Side-chain changes in a minibinder modelled against PatD

The binder covered a long, mostly helical surface of the heterocyst frequency control protein PatD from Oscillatoriales, where exposed hydrophobic side chains lie among charged and polar ones. It was a 65-residue minibinder that laid two helices along this surface. All structures and binding outcomes described here come from computation, not from experiment.

Target sequence: MLPEIHRQHYQRLYELLERLRQIALPETIPDRATLSKALPEVWQFFQEKILSLPADELDRQTASRVQSYQIEMHKQLKLLDTDVMFLQASRQPATIQQRQAQLGDRIKTLMGYCEAVLGSEE

Starting binder sequence: MKMSKSEEEEEFFKQAEKAFIYNKKSLIKFMAKNGVPPKTARRYIKDFEEEFEEAFQEAKEEFEQ

This is the structural model for those sequences.
Amino acid sequence: MLPEIHRQHYQRLYELLERLRQIALPETIPDRATLSKALPEVWQFFQEKILSLPADELDRQTASRVQSYQIEMHKQLKLLDTDVMFLQASRQPATIQQRQAQLGDRIKTLMGYCEAVLGSEE
Amino acid sequence: MKMSKSEEEEEFFKQAEKAFIYNKKSLIKFMAKNGVPPKTARRYIKDFEEEFEEAFQEAKEEFEQ
Repeated sequence: MLPEIHRQHYQRLYELLERLRQIALPETIPDRATLSKALPEVWQFFQEKILSLPADELDRQTASRVQSYQIEMHKQLKLLDTDVMFLQASRQPATIQQRQAQLGDRIKTLMGYCEAVLGSEE
Repeated sequence: MKMSKSEEEEEFFKQAEKAFIYNKKSLIKFMAKNGVPPKTARRYIKDFEEEFEEAFQEAKEEFEQ
């Protein structure tokens, strides 16, 4: 069972990721400046509000499971930085569309990790 | 003093490799700090390396077109 503060922060991270996904969707006119601004905001929240959560409030099994998701999230966020960097360098429309789809899939994966943490109440 | 297009492309890939090396080291440090078993950490790093290499090669192919 997650403490309320843990739930609030993972719910907020999910919302930030959903906003990021909307900015990145292929059918949205891409605003590369907005995307480059939004990703650091997600990183800042992750570092300040997710990685800072006290694990001593969690039982051992829950703490281990949550830690595993945080490590996965950290890896995926670093790969998301890579996605954005290569999207910014892309010039051909087909490449841009492909990289937008890949970036969107990675954000969806991150949102899925948030759901998994929030759904661990059984 | 303006760099040529070819020099700008070379600088981009150089910076991408630098960022990759930094991020890989940062991820290794993070996993060690969190007590991740070595076998699991190697799997995460291999996955990270493979995904970066794929994106890197795709970008090189685009610039060669």

In the starting model, the binder's Phe30, Met31, Val36 and Tyr44 gathered around target Ile71 at one end of the site. Binder Phe48 lay against target Lys75, Lys78 and Leu79 in the middle, and Phe12, Phe52 and Phe56 met target Phe86 toward the other end. Each round changed the parent, meaning the best design up to that point, and was compared with it. All changes refer to the binder.

Round 1 combined A59R and E62I in the second helix and was computed to be strongly unfavorable. In the parent, Ala59 rested against target Phe86, while Glu62 hydrogen-bonded to the target backbone at Arg91 and Gln92. The variant could not be placed reliably, so its contacts are unknown. Isoleucine cannot make those side-chain hydrogen bonds, and arginine adds bulk and charge beside an aromatic ring, but either change could have been responsible.

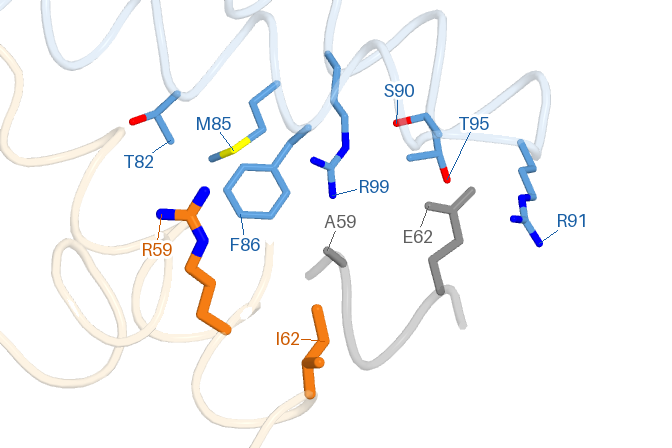
E62I and A59R laid onto the parent's pose near target Phe86, Arg91 and Arg99, with old side chains in gray, new ones in orange and target residues in blue. Only one of the repeated predictions is pictured each time, with dashes for its possible hydrogen bonds; some don't hold up in repeat predictions, and the text doesn't count them.

Round 2 introduced L27D and F48Y, with no appreciable change in predicted binding. In the first helix, Leu27 had touched target His74, Lys75 and Lys78; aspartate kept to His74 and hydrogen-bonded with it. Tyr48 retained target Lys78 and Leu79 but not Lys75, and binder Met31 left target Ile71. The new polar bond may have offset the lost packing. The parent was kept.

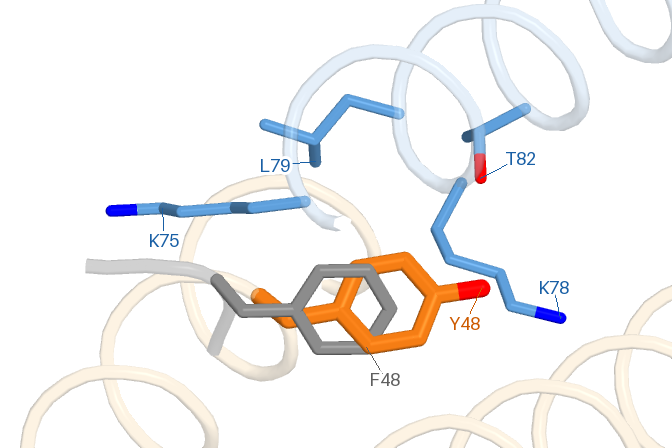
F48Y beside target Lys75, Lys78, Leu79 and Thr82.

In round 3, F12W underperformed in silico. Tryptophan occupied the same hydrophobic patch as Phe12, formed by target Met85, Phe86 and Ala89, while binder Glu62 lost its hydrogen bond to the backbone of target Arg91. The larger ring found no new partner and may have nudged this end of the binder out of position.

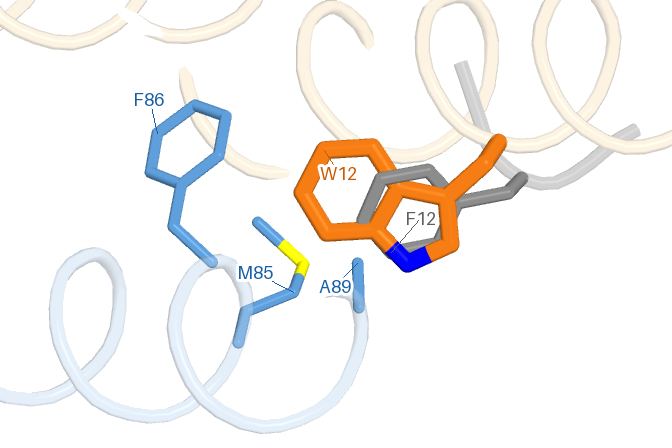
F12W beside target Met85, Phe86 and Ala89.

Round 4 tested S26E, which was computed to be neutral and was not retained. The first-helix serine had hydrogen-bonded to target Lys78, and glutamate formed a salt bridge with the same residue. Pairing charges on a protein surface often gains little, because both groups must give up favorable contact with water.

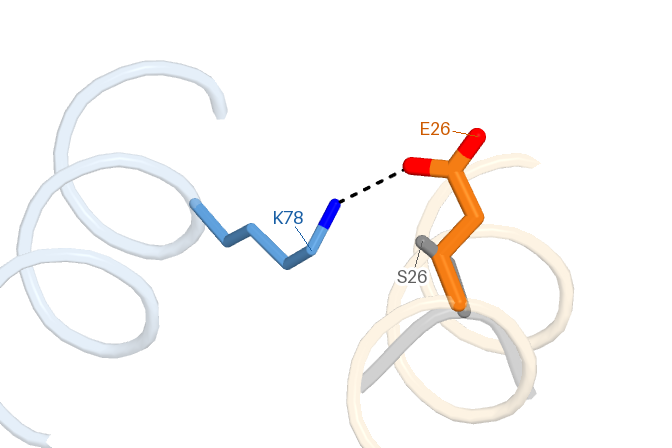
S26E beside target Lys78.

With S26Q and Y44R in round 5, the modelled interface deteriorated. Gln26 only grazed target Lys78, without the serine's hydrogen bond. In the second helix, Tyr44 had lain against target Ile71, Glu72 and Lys75; arginine kept Ile71 and formed a salt bridge with Glu72, but lost Lys75. Binder Asp47 also lost its salt bridge to Lys75, and binder Phe52 and Glu62 gave up contacts farther along. One new charge pair apparently could not cover these losses.

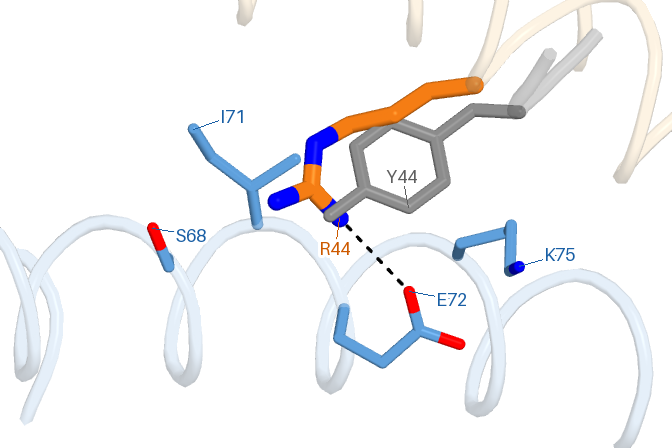
Y44R among target Ser68, Ile71, Glu72 and Lys75.

Round 6 paired M31F with E62R and was predicted to bind far worse. Met31 had leaned on target Ile71, and Glu62 had bonded to the target backbone at Arg91 and Gln92. No dependable arrangement of the complex emerged. A rigid ring may have crowded Ile71, or the reversed charge may have been repelled by target Arg91, but the two possibilities could not be separated.

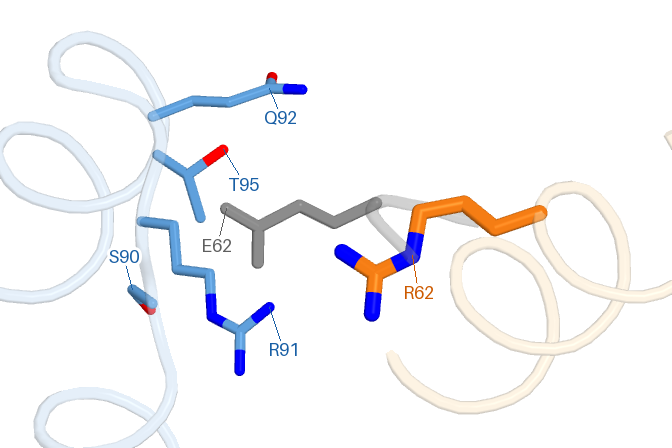
E62R laid onto the parent's pose near target Ser90, Arg91, Gln92 and Thr95.

V36I, in the loop between the binder's helices, was computed to be unfavorable in round 7. Isoleucine touched target Ile71 just as valine had, and the distant contact between binder Ala16 and target Met85 disappeared. The contacts offer no clear explanation for the cost of one extra carbon here.

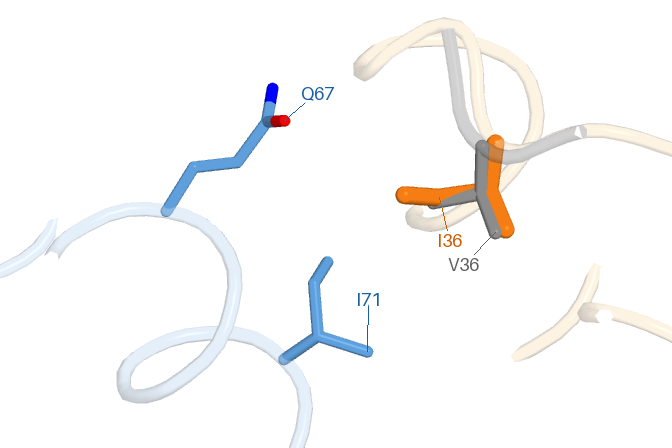
V36I near target Gln67 and Ile71.

Round 8 brought together A16H and F63T, and the variant underperformed severely in silico. Ala16, in the first helix, had sat against target Met85, whereas Phe63, near the end of the second, had only brushed target Ala89. The variant's position on the target was too uncertain to interpret. Histidine may have been too large for the alanine's space, although removing the phenylalanine could also have mattered.

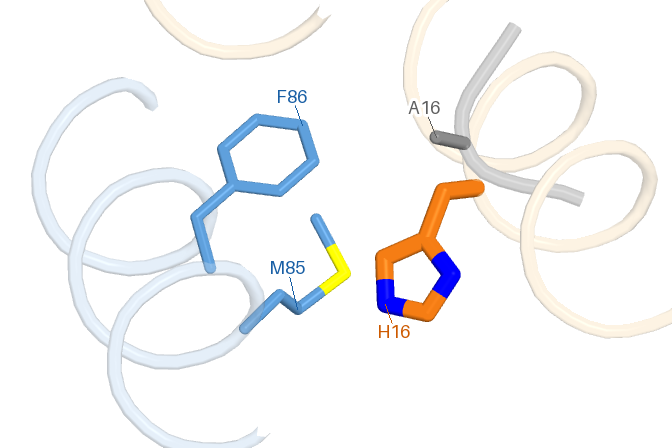
A16H beside target Met85 and Phe86.

For S26R and D47A in round 9, the prediction was weaker binding. Arg26 replaced the hydrogen bond to target Lys78 with a close approach of two positive charges, and Ala47 could not keep the aspartate's salt bridge to target Lys75. Binder Phe52 also left target Phe86, and binder Glu62 lost its backbone bonds. Both changes made the binder more positive opposite the lysines, a plausible source of the penalty.

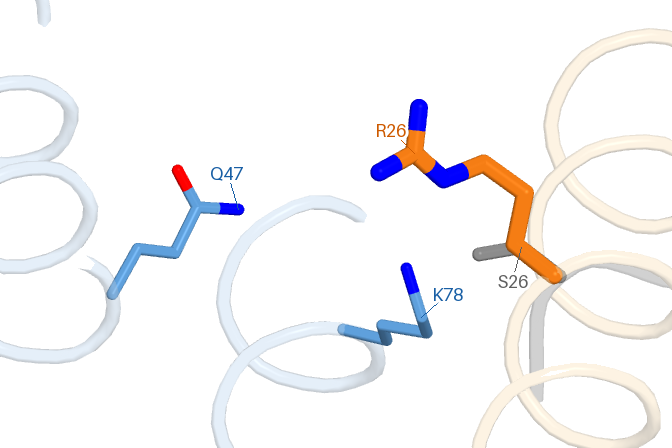
S26R near target Gln47 and Lys78.

In round 10, Y44H improved the modelled interface and was carried forward. Histidine preserved the tyrosine's packing against target Ile71 and Glu72, and turned the contact with Lys75 into a hydrogen bond. Its compact ring can accept a hydrogen bond when uncharged, which probably suited the lysine better than either tyrosine or the arginine of round 5.

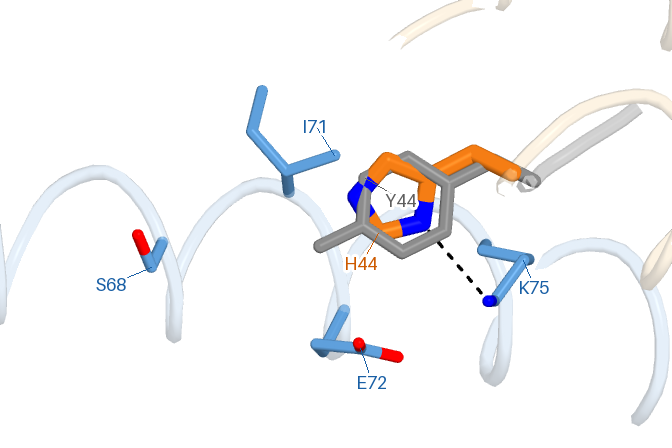
Y44H among target Ser68, Ile71, Glu72 and Lys75.

Round 11 added F12I and E58R to this new parent and was computed to be unfavorable. Ile12 reached target Phe86 and Ala89 but not Met85. Arg58, like the glutamate before it, made only glancing contact around target Arg99 and Gln102. Polar bonds appeared elsewhere, including a salt bridge from binder Glu8 to target Arg91, but binder Ala16, Leu27 and Val36 each lost packing. Those losses may have outweighed the gains.

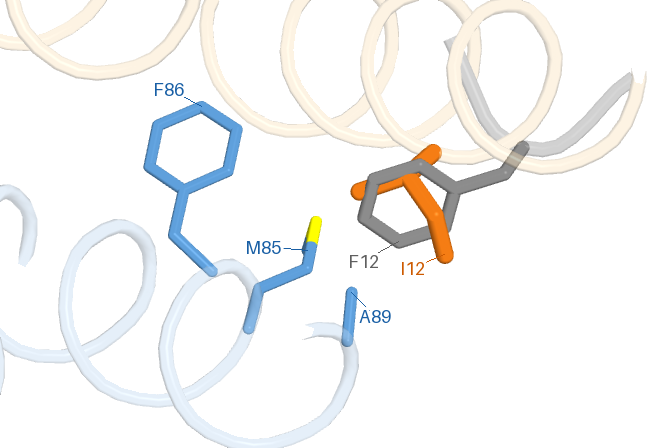
F12I beside target Met85, Phe86 and Ala89.

Round 12 tested A59F, which performed about as well as the parent in silico and was set aside. Where alanine had touched only target Phe86, the ring also reached Ala89 and Arg99. Binder Glu58 gained a hydrogen bond to target Gln102, while binder Ala16 lost Met85. There was evidently room for a large side chain, but filling it brought no net predicted benefit.

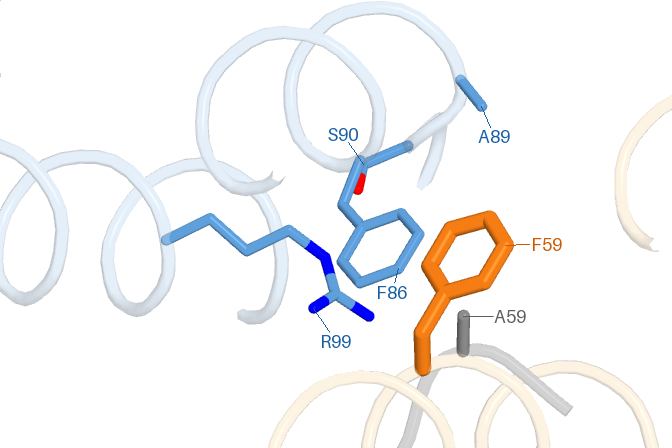
A59F among target Phe86, Ala89, Ser90 and Arg99.

The round 13 variant, with N34R and A55Q, was predicted to bind better and became the parent. At the end of the first helix, Asn34 had made a backbone hydrogen bond with target Gln67; arginine instead bonded to target Gln70 and the backbone of Leu51. In the second helix, Gln55 kept the alanine's contact with target Phe86 and added a hydrogen bond to Asp83. Both longer side chains reached new polar partners, so the credit could not be divided.

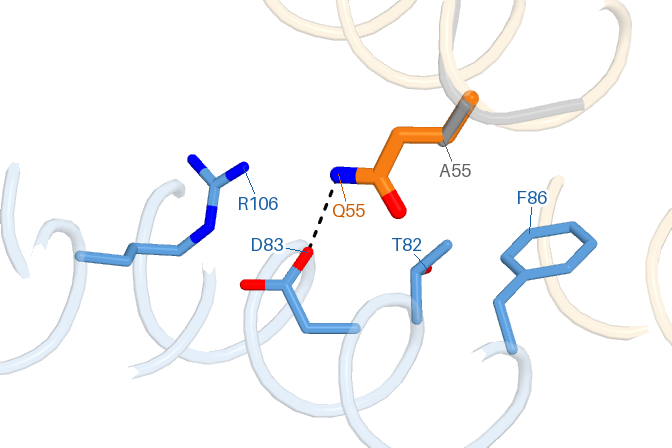
A55Q among target Thr82, Asp83, Phe86 and Arg106.

E64G left the computed outcome essentially unchanged in round 14 and was not adopted. Neither residue, next to the binder's C terminus, made lasting contact with the target. A salt bridge from binder Glu9 to target Arg91 vanished, but so did a potentially repulsive approach of binder Arg43 to target Lys75.

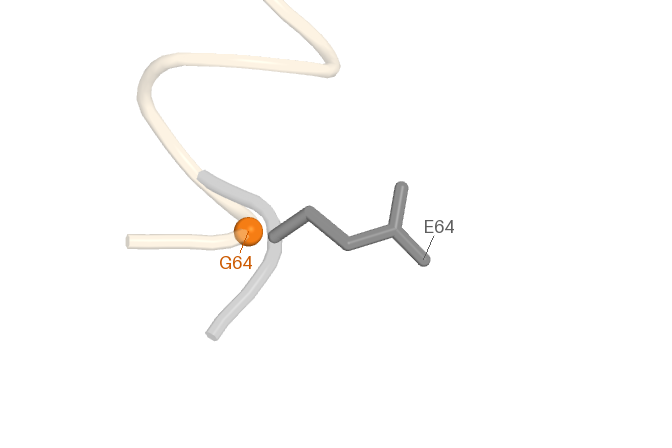
E64G, with no target residue close enough to be drawn.

Round 15 combined F13H with E62D, and the modelled interface worsened. Phe13 had skimmed target Phe86, and histidine made no stable contact. Glu62 by now simply rested against target Thr95; aspartate kept that contact and added a hydrogen bond. Binder Ala16 and Gln55 gained packing, while the Glu9 salt bridge was lost. These contacts do not readily explain the result, though Phe13 may have supported the binder's own core.

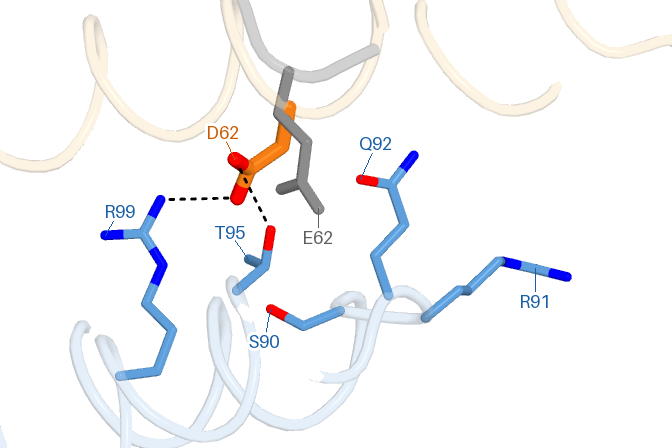
E62D near target Arg91, Gln92, Thr95 and Arg99.

In round 16, F52L with Q55D underperformed in silico. Leu52 kept target Thr82 but exchanged Phe86 for Leu79. Asp55 still touched Phe86 and hydrogen-bonded to target Gln102, yet it set a negative charge beside target Asp83, where glutamine had donated a hydrogen bond. Repulsion is a likely contributor, though the smaller side chain at position 52 may share the cost.

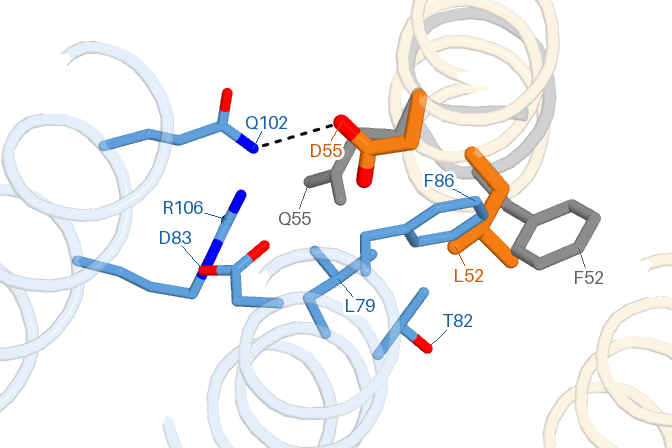
Q55D and F52L near target Leu79, Thr82, Asp83, Phe86 and Gln102.

Round 17 joined Q55M with A59F, was computed to be favorable, and supplied the next parent. Methionine gave up the hydrogen bond to target Asp83 but lay across Leu79, Thr82, Asp83 and Phe86. Phe59 extended the alanine's contact with Phe86 to Arg99. Binder Glu51 and Glu58 gained hydrogen bonds to target Gln76 and Gln102, respectively, while binder Glu9 and Val36 lost their contacts. Since A59F alone had been neutral in an earlier parent, the gain probably came from the methionine's broad packing or from the two changes acting together.

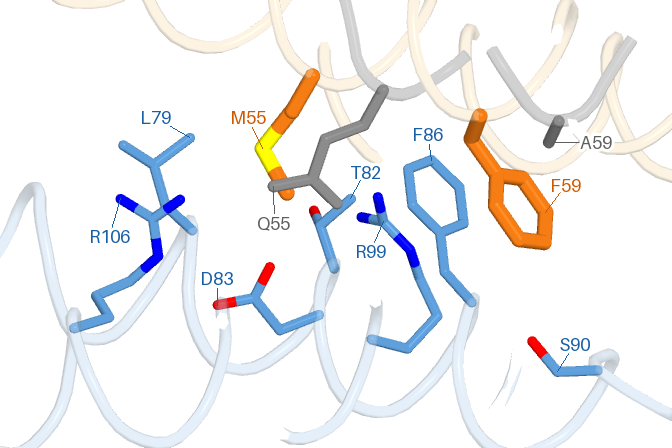
Q55M and A59F near target Leu79, Thr82, Asp83, Phe86 and Arg99.

M55Q and E62Q were predicted to weaken binding in round 18. Gln55 hydrogen-bonded to target Asp83 and the backbone of Leu79, but packed against only Thr82 and Phe86. In this parent, Glu62 lay against target Gln98 and formed a salt bridge with Arg99; glutamine kept just a hydrogen bond to Arg99. Reduced packing and the lost charge pair could each have contributed.

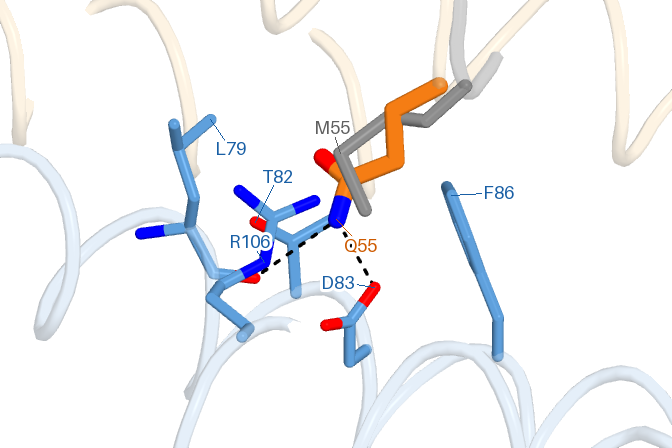
M55Q among target Leu79, Thr82, Asp83, Phe86 and Arg106.

With F12L and F52M in round 19, the modelled interface deteriorated. Leu12 held target Met85 but lost Phe86 and Ala89, while Met52 added Leu79 to the existing contact with Thr82. Binder Ala16 and Phe56 picked up contacts with Phe86, apparently without making up for the two missing rings.

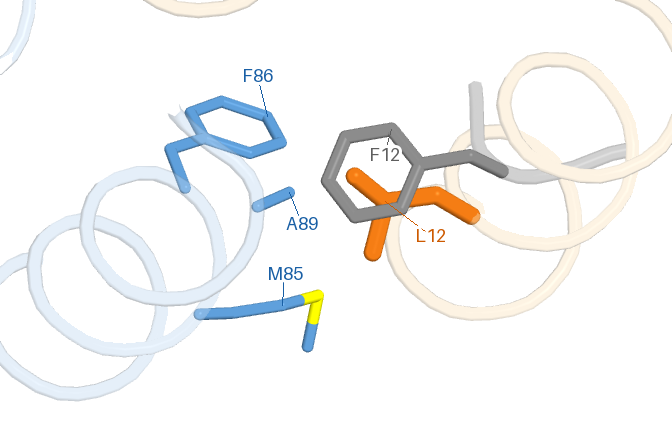
F12L beside target Met85, Phe86 and Ala89.

The best design overall was therefore that of round 17, which differed from the start by N34R, Y44H, A55M and A59F. It was predicted to bind far better than the starting binder, and its interface was modelled with confidence.

Final binder sequence: MKMSKSEEEEEFFKQAEKAFIYNKKSLIKFMAKRGVPPKTARRHIKDFEEEFEEMFQEFKEEFEQ

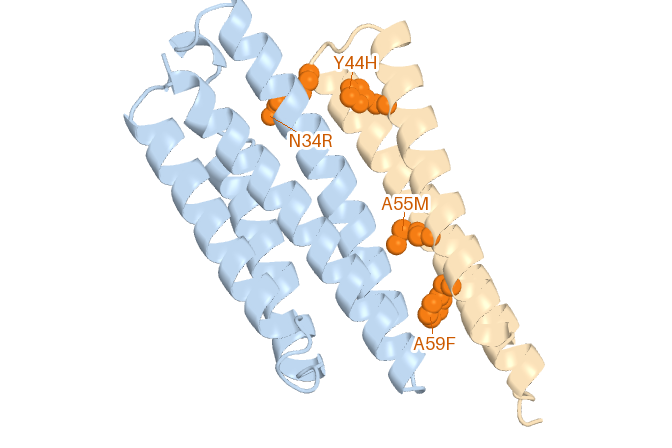
The final complex, with the target in pale blue, the binder in pale orange and the side chains that differ from the start as orange spheres.

The predictions favored a hydrophobic strip running the length of the site. Binder Leu27, Phe30 and Met31 covered the region around target Ile71 and His74, Phe48, Phe52 and Met55 covered the middle around Leu79 and Thr82, and Phe12 and Phe59 met Phe86. Phenylalanine seemed the right size at position 12, since tryptophan was unfavorable alone and isoleucine and leucine appeared only in weaker pairs. Position 55 fared best with a long, flexible, uncharged side chain, in company with Phe59.

Along that strip, the models favored polar groups matched to their target partners: histidine at 44 for Lys75, serine or glutamate at 26 for Lys78, arginine at 34 for Gln70 and the Leu51 backbone, and glutamates at 58 and 62 for Arg99. Of these, only His44 was shown to improve the prediction by itself. The predictions argued against enlarging Val36 and, on the less direct evidence of paired changes, against positive charge facing Lys78, negative charge facing Asp83, bulk at position 16 and replacement of Glu62.